The binder covered a largely hydrophobic surface of a bacterial HU family DNA-binding protein, formed by its N-terminal helices, the neighboring strands and its C-terminal helix. The binder itself was a 67-residue minibinder that met this surface with two helices. All structures here were modeled, and every effect on binding is a prediction rather than a measurement.

Target sequence: MNKSQLIDQIAGAAELSKADATRALDAITSTITSELANGGKVEIVGFGKFEAKQRAARTGRNPATGEPLEIAASVQPSFKAGKALKDACNQ

Starting binder: MNSKSSKKGRLEKIERIARASAPTLGEILTEILSRKGVDPEEIEKIVKIAEKAFIAWAKIIAKALSS

Folding the sequences together gives this model.
């Protein structure tokens, strides 16, 4: 599902114009992006949590030289569904 | 149990969760947009639309996860 398809489904389900659905999705995604970029998290109680997961630095190997290669720590954005949402999906 | 009936019940429960959660999303949006200097009247319109869109989005995600 791409952004355009998601906007169409939101507009239909929420009875919004395509322009309004676009504005809403952009506001939601940009707000979450800003918060995660600042090291914060977006927790919506009962629904889930958006967070930037730290991936630890690790040592790998350069396949060309066999030398140890340090793989830098990275930040991976993720969504963790809340217990209530997971239970509703699985019951 | 009839899978159609079970799916409908799950979607209704998820909608209730999203409706309960939407005000929290609205508060977060209001705070961040206000810090960016967005006009309060525009913020109010955006938040109302976003809450409706959030509920619809939650139902779409739940449907995808339930299949």
């Amino acid at each position: 599902m791409n952004k355009s398809q998601l906007i169409d489904q939101i507009a239909g389900a929420a009875e919004l114009s395509k322009a309004d659905a676009t504005r809403a999705l952009d506001a939601i995604t940009s707000t979450i992006t800003s918060e995660l970029a600042n090291g914060g998290k977006v927790e919506i109680v009962g629904f889930g949590k958006f967070e930037a997961k730290q991936r630890a630095a690790r040592t790998g190997r350069n396949p060309a030289t066999g030398e140890p290669l340090e793989i830098a720590a990275s930040v991976q954005p993720s969504f963790k569904a809340g217990k209530a949402l997971k239970d509703a999906c699985n019951q | 149990m009839n899978s159609k009936s079970s799916k409908k019940g799950r979607l209704e429960k998820i909608e209730r969760i999203a409706r309960a959660s939407a005000p929290t999303l609205g508060e977060i949006l209001t705070e961040i947009l206000s810090r960016k200097g967005v006009d309060p009247e525009e913020i109010e319109k955006i938040v109302k639309i976003a809450e409706k869109a959030f509920i619809a989005w939650a139902k779409i995600i739940a449907k995808a996860l339930s299949s």

Each round modified the reference, meaning the best design up to that point. Residues belong to the binder unless identified as the target's.

## Round 1: position 66

S66->A replaced a C-terminal loop serine that had no steady target contact. Introduced into the binder, it left predicted affinity about the same. Alanine made no lasting contact either, which probably explains the indifference. The starting design remained the reference.

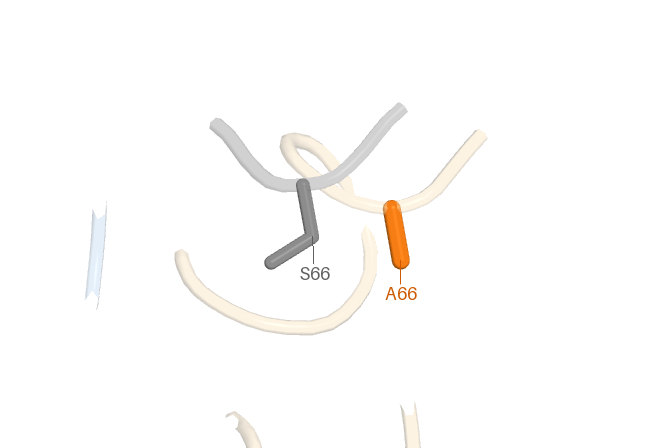
S66->A, with no target residue near enough to draw; close-ups show old side chains in gray, new ones in orange and target residues in blue. These views use one predicted model apiece and draw its polar contacts as dashes; some don't hold up in repeat predictions, and the text doesn't count them.

## Round 2: position 56

A56->P changed a helix 2 alanine resting against target I10 and A13. In silico, it raised affinity and was carried forward. Proline kept both contacts and added target A14, while I61 gained target F47. The compact, nonpolar ring probably filled this patch more fully.

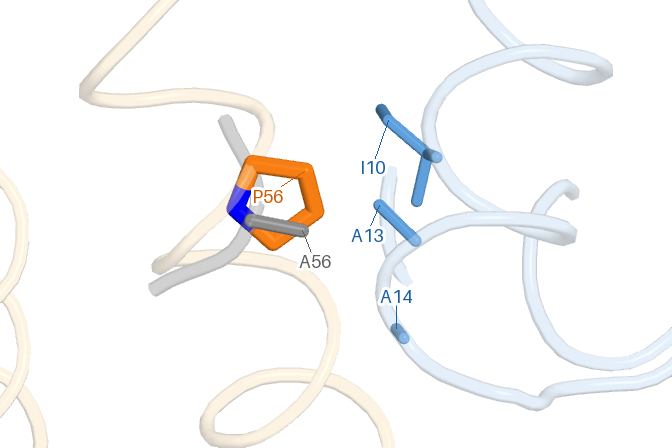
A56->P beside target I10, A13 and A14.

## Round 3: positions 24 and 28

T24->R/I28->M altered helix 1, where T24 touched target I44, and I28 touched target V42 and I44. With both in place, the binder was predicted to bind about equally well, and the reference stood. R24 lay against target V45 and M28 kept only target V42, so longer side chains apparently offered no net benefit.

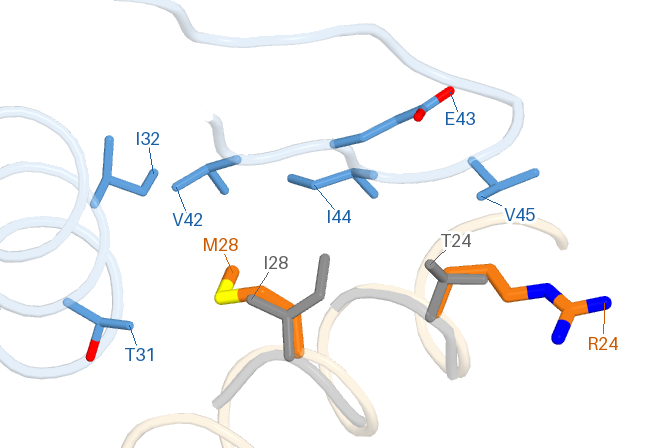
T24->R/I28->M near target V42, E43, I44 and V45.

## Round 4: positions 24 and 57

T24->S/W57->L shrank the threonine touching target I44 and a helix 2 tryptophan set against target L6, I10, L25 and I28. The modeled complex was likely tighter, and this variant became the reference. S24 touched target I44 and V45 and hydrogen-bonded to the latter's backbone, while L57 retained target I10, L25 and I28. The new bond, an easier fit for leucine, or both may have helped.

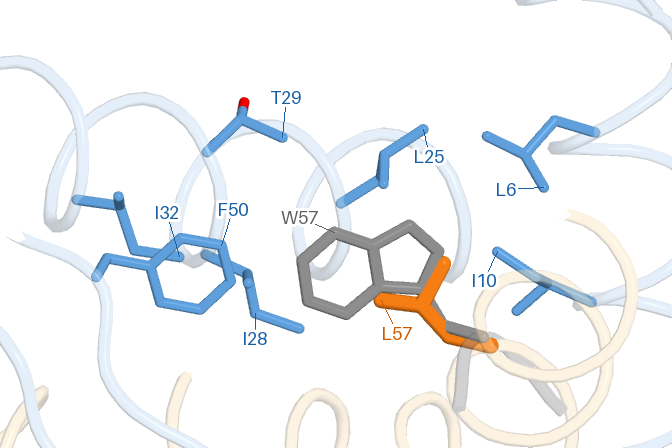
W57->L among target L6, I10, L25 and I28.

## Round 5: positions 25, 49, 57 and 62

L25->Q/I49->F/L57->E/A62->R spanned both helices. L25 had touched target I28 and I44; I49, target L16, D20, R23 and A24; and L57, target I10, L25 and I28. A62 had grazed target L85 and C89. The variant was a far weaker predicted hit than the reference and was dropped. It could not be placed reliably on the target, leaving its contacts unknown. Burying polar groups in place of leucines was plausibly costly, though the bulkier F49 and R62 may have contributed.

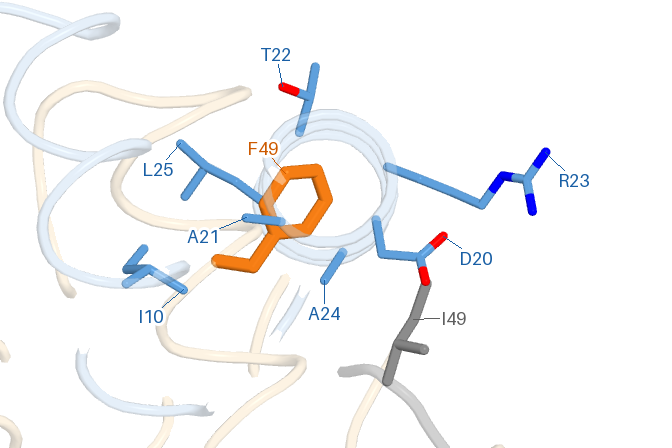
I49->F, overlaid on the reference pose, near target D20, R23 and A24.

## Round 6: positions 21 and 59

S21->A/K59->I replaced a helix 1 serine hydrogen-bonded to the backbone of target V45 and a helix 2 lysine with no stable contact. The computed verdict was roughly neutral for binding, and neither was kept. A21 only brushed target I44, V45 and F47, and I59 stayed unengaged, suggesting that the serine's bond was dispensable.

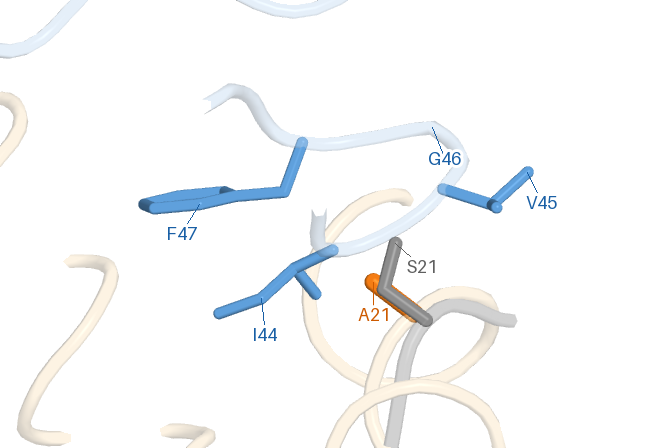
S21->A beside target I44, V45, G46 and F47.

## Round 7: positions 13, 32, 45 and 48

K13->A/I32->N/K45->E/K48->E changed the interface's edges. In helix 1, K13 had touched target A88, and I32 target T31 and E35. In helix 2, K45 had grazed target R23, and K48 had no steady partner. Together the substitutions improved predicted affinity, and all entered the reference. A13 kept target A88, N32 hydrogen-bonded to target T31 and S34, and E45 formed a salt bridge with target R23, while E48 remained free. Better polar and charge pairing was the likely reason, though no substitution was isolated.

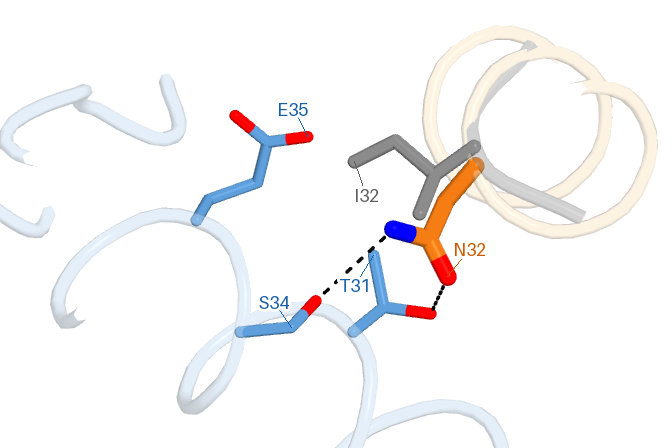
I32->N beside target T31, S34 and E35.

## Round 8: positions 28, 36, 56 and 62

Before I28->H/K36->R/P56->N/A62->L, I28 lay on target V42 and I44, and P56 on target I10, A13 and A14. K36 skimmed target S30 and S34, and A62 target L85 and C89. In silico, the set sharply lowered affinity and was discarded. H28 bonded to the backbone of target E43 but lost target I44, and both N56 and L57 lost target I10. R36 and L62 made little or no contact. Poorer hydrophobic packing probably outweighed the new bond.

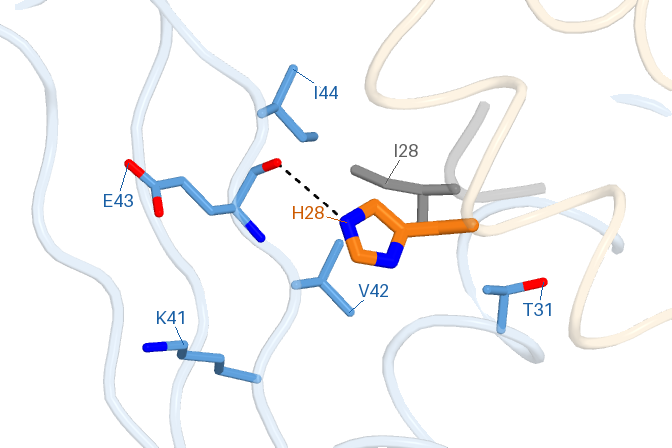
I28->H near target V42, E43 and I44.

## Round 9: position 6

S6->K changed an N-terminal loop residue in faint contact with target Q91. With it in place, the modeled binder plausibly bound about the same, and the reference stood. Lysine found no steady partner, as might be expected at a peripheral position, and A13 lost target A88 without evident cost.

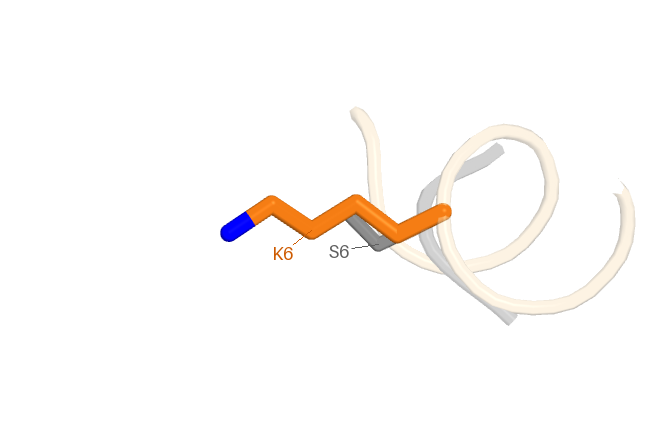
S6->K, with no target residue within drawing range.

## Round 10: positions 14 and 56

I14->E/P56->V replaced a helix 1 isoleucine lightly touching target L85, A88 and C89, and the proline on target I10, A13 and A14. The predicted complex was looser than with the reference, so neither was retained. V56 kept proline's partners, whereas E14 had none. A charge beside a nonpolar patch, or the loss of proline's shape, could have been responsible.

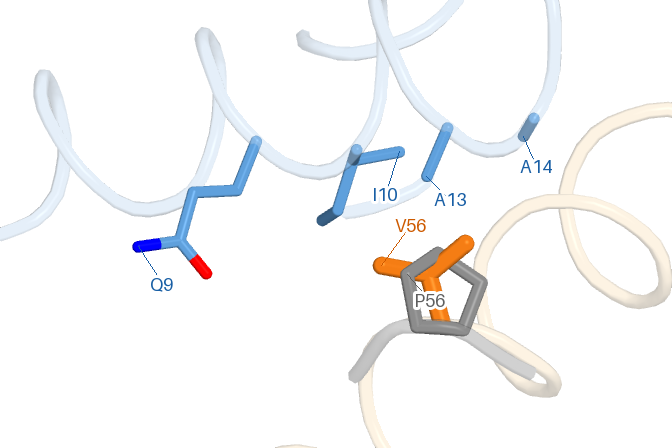
P56->V beside target Q9, I10, A13 and A14.

## Round 11: positions 21 and 66

S21->A/S66->A exchanged the serine bonded to target V45 and the loop serine now grazing target C89. The variant was a comparable predicted hit to the reference and did not replace it. A21 made only glancing contacts and A66 no steady ones, again suggesting that neither hydroxyl mattered much.

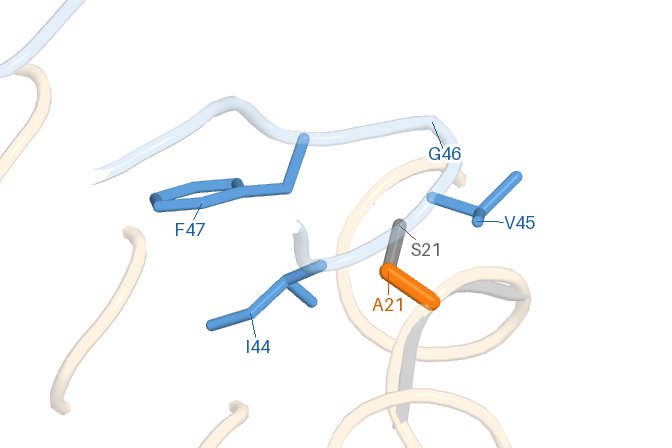
S21->A near target I44, V45, G46 and F47.

## Round 12: positions 9 and 59

G9->V/K59->I changed a helix 1 glycine just reaching target Q91 and the unengaged helix 2 lysine. The computed verdict was stabilizing for binding, and both joined the reference. Neither gained a partner, but I14 settled onto target A88 and C89 and I60 onto target Q9, while R10 lost its bond to the backbone of target Q91. The effect was probably indirect. Round 6 hinted that I59 alone was insufficient, but V9 was never tested separately.

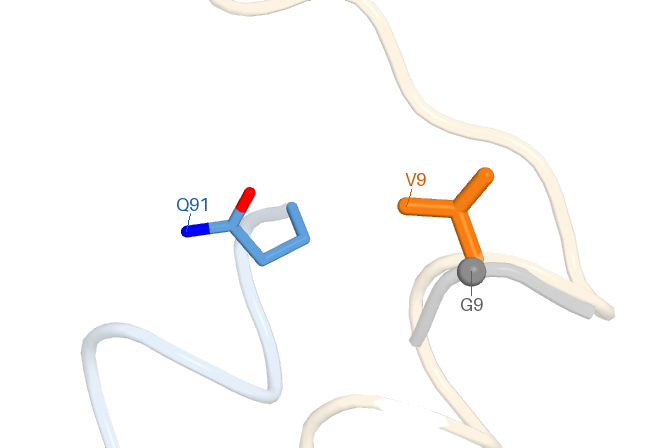
G9->V beside target Q91.

## Round 13: position 66

S66->A again replaced the serine grazing target C89. Introduced into this reference, it essentially conserved predicted affinity and was not adopted. Alanine had no lasting contact, consistent with a position that contributed little.

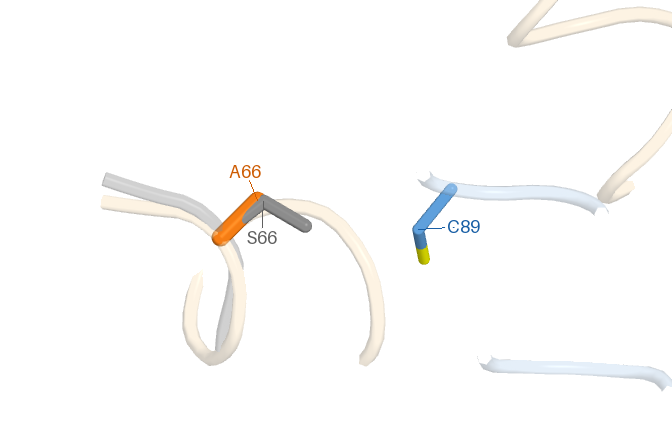
S66->A near target C89.

## Round 14: positions 36 and 56

K36->R/P56->E changed the helix 1 lysine skimming target S30 and S34 and the proline on target I10, A13 and A14. In silico, the pair lowered affinity and was set aside. R36 hydrogen-bonded to target S30, but E56 lost target I10, L57 lost target L25 and I28, and I61 lost target F47. Glutamate on a nonpolar patch may have unsettled helix 2.

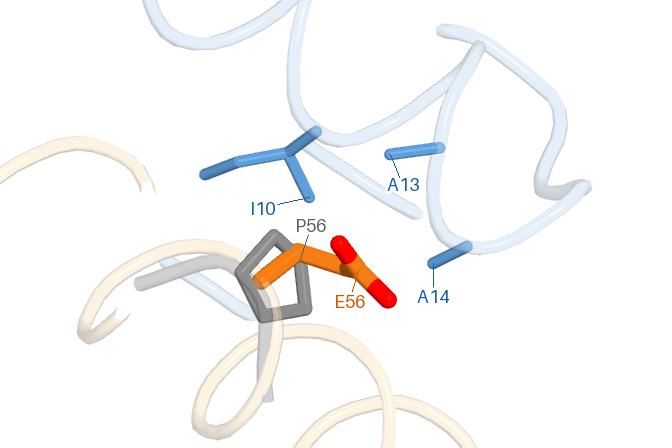
P56->E beside target I10, A13 and A14.

## Round 15: positions 45 and 65

E45->D/L65->Y altered helix 2 at the salt bridge to target R23 and the leucine touching target F79. With both in place, the binder was predicted to bind worse, and the reference stood. D45 lost the bridge, probably for lack of reach. Y65 kept target F79 and added target A81, although its bulk could also have carried a cost.

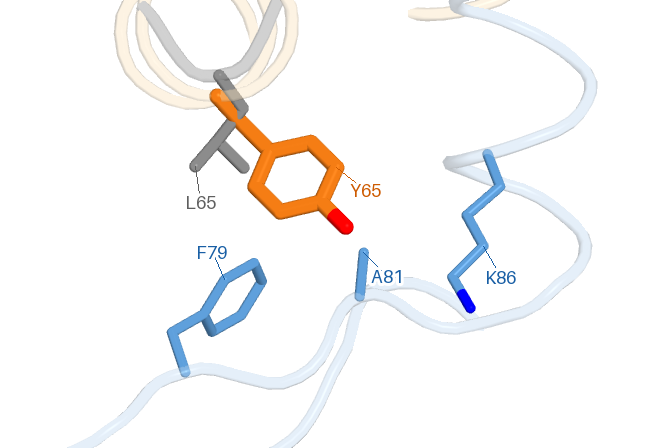
L65->Y near target F79, A81 and K86.

## Round 16: positions 10 and 29

R10->E/L29->W changed helix 1, where R10 lay on target C89 and Q91, and L29 on target I28 and T31. The modeled complex was likely much looser, and the pair was rejected. E10 touched target A88 and C89, and W29 kept leucine's partners, but A13, I14 and S24 lost packing and E45 approached the like-charged target D20. Charge reversal or added bulk may have shifted the binder.

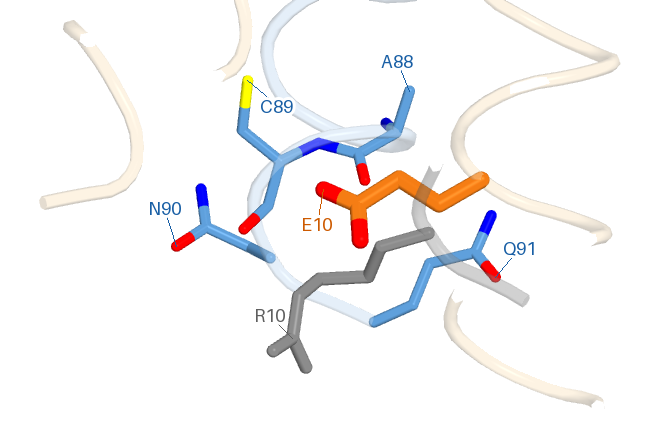
R10->E near target A88, C89, N90 and Q91.

## Round 17: positions 10 and 65

R10->P/L65->S replaced the arginine on target C89 and Q91 and the leucine on target F79. The variant was a weaker predicted hit than the reference and was not kept. P10 only brushed the target's C-terminal end, and S65 lost target F79. Reduced packing at either site, or proline's strain on helix 1, could explain the decline.

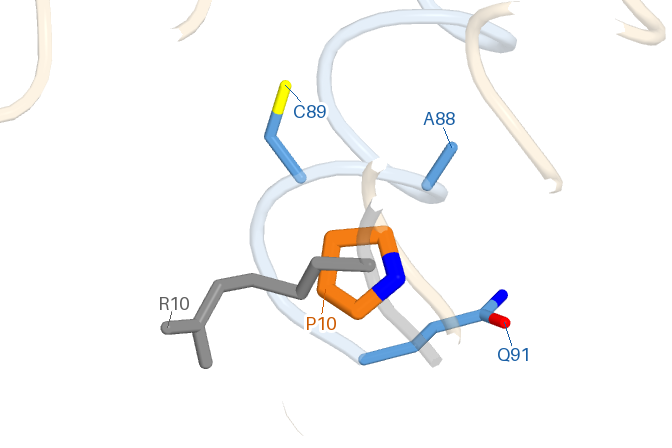
R10->P near target A88, C89 and Q91.

## The resulting design

The best design came from round 12 and was predicted to bind far better than the start, with a confidently modeled interface. It carried G9->V/K13->A/T24->S/I32->N/K45->E/K48->E/A56->P/W57->L/K59->I.

Final binder: MNSKSSKKVRLEAIERIARASAPSLGEILTENLSRKGVDPEEIEEIVEIAEKAFIPLAIIIAKALSS

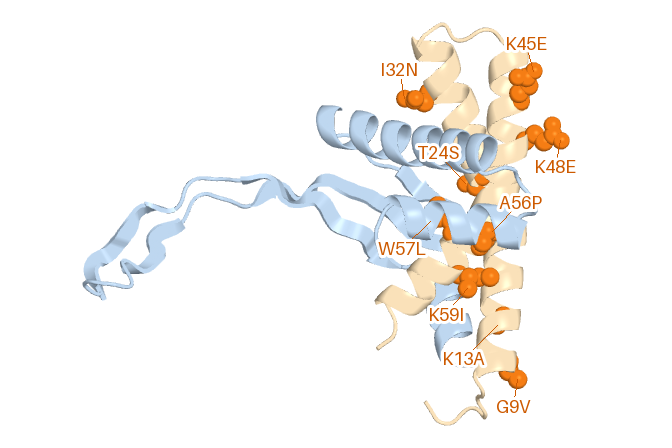
The final complex, with the target pale blue, the binder pale orange and side chains that differ from the start as orange spheres.

The predictions favored a nonpolar center: L25, I28 and L29 across target I28, T31, V42 and I44; I49 by target L16 and A24; F54 and I61 on target F47; and L57 and I60 against the target's N-terminal helices. Proline at 56, on target I10, A13 and A14, was the only substitution shown to help on its own. R10 and I14 covered the target's C-terminal end, and L65 covered target F79.

Around that center, they favored matched polar groups: a small hydroxyl at 24 for the backbone of target V45, an amide at 32 for target T31 and S34, and glutamate at 45 for target R23. The final model also paired E42 with target R23 and R35 with target E35. Positions 6, 21 and 66 tolerated the substitutions tried.

The predictions disfavored variants with polar or charged residues at 14, 25, 28, 56, 57 or 65, large aromatics at 29 or 49, a shorter acid at 45, or glutamate or proline at 10. Those warnings all came from combined substitutions, so individual blame remained uncertain. Overall, the models favored adding polar contacts only where the hydrophobic packing survived.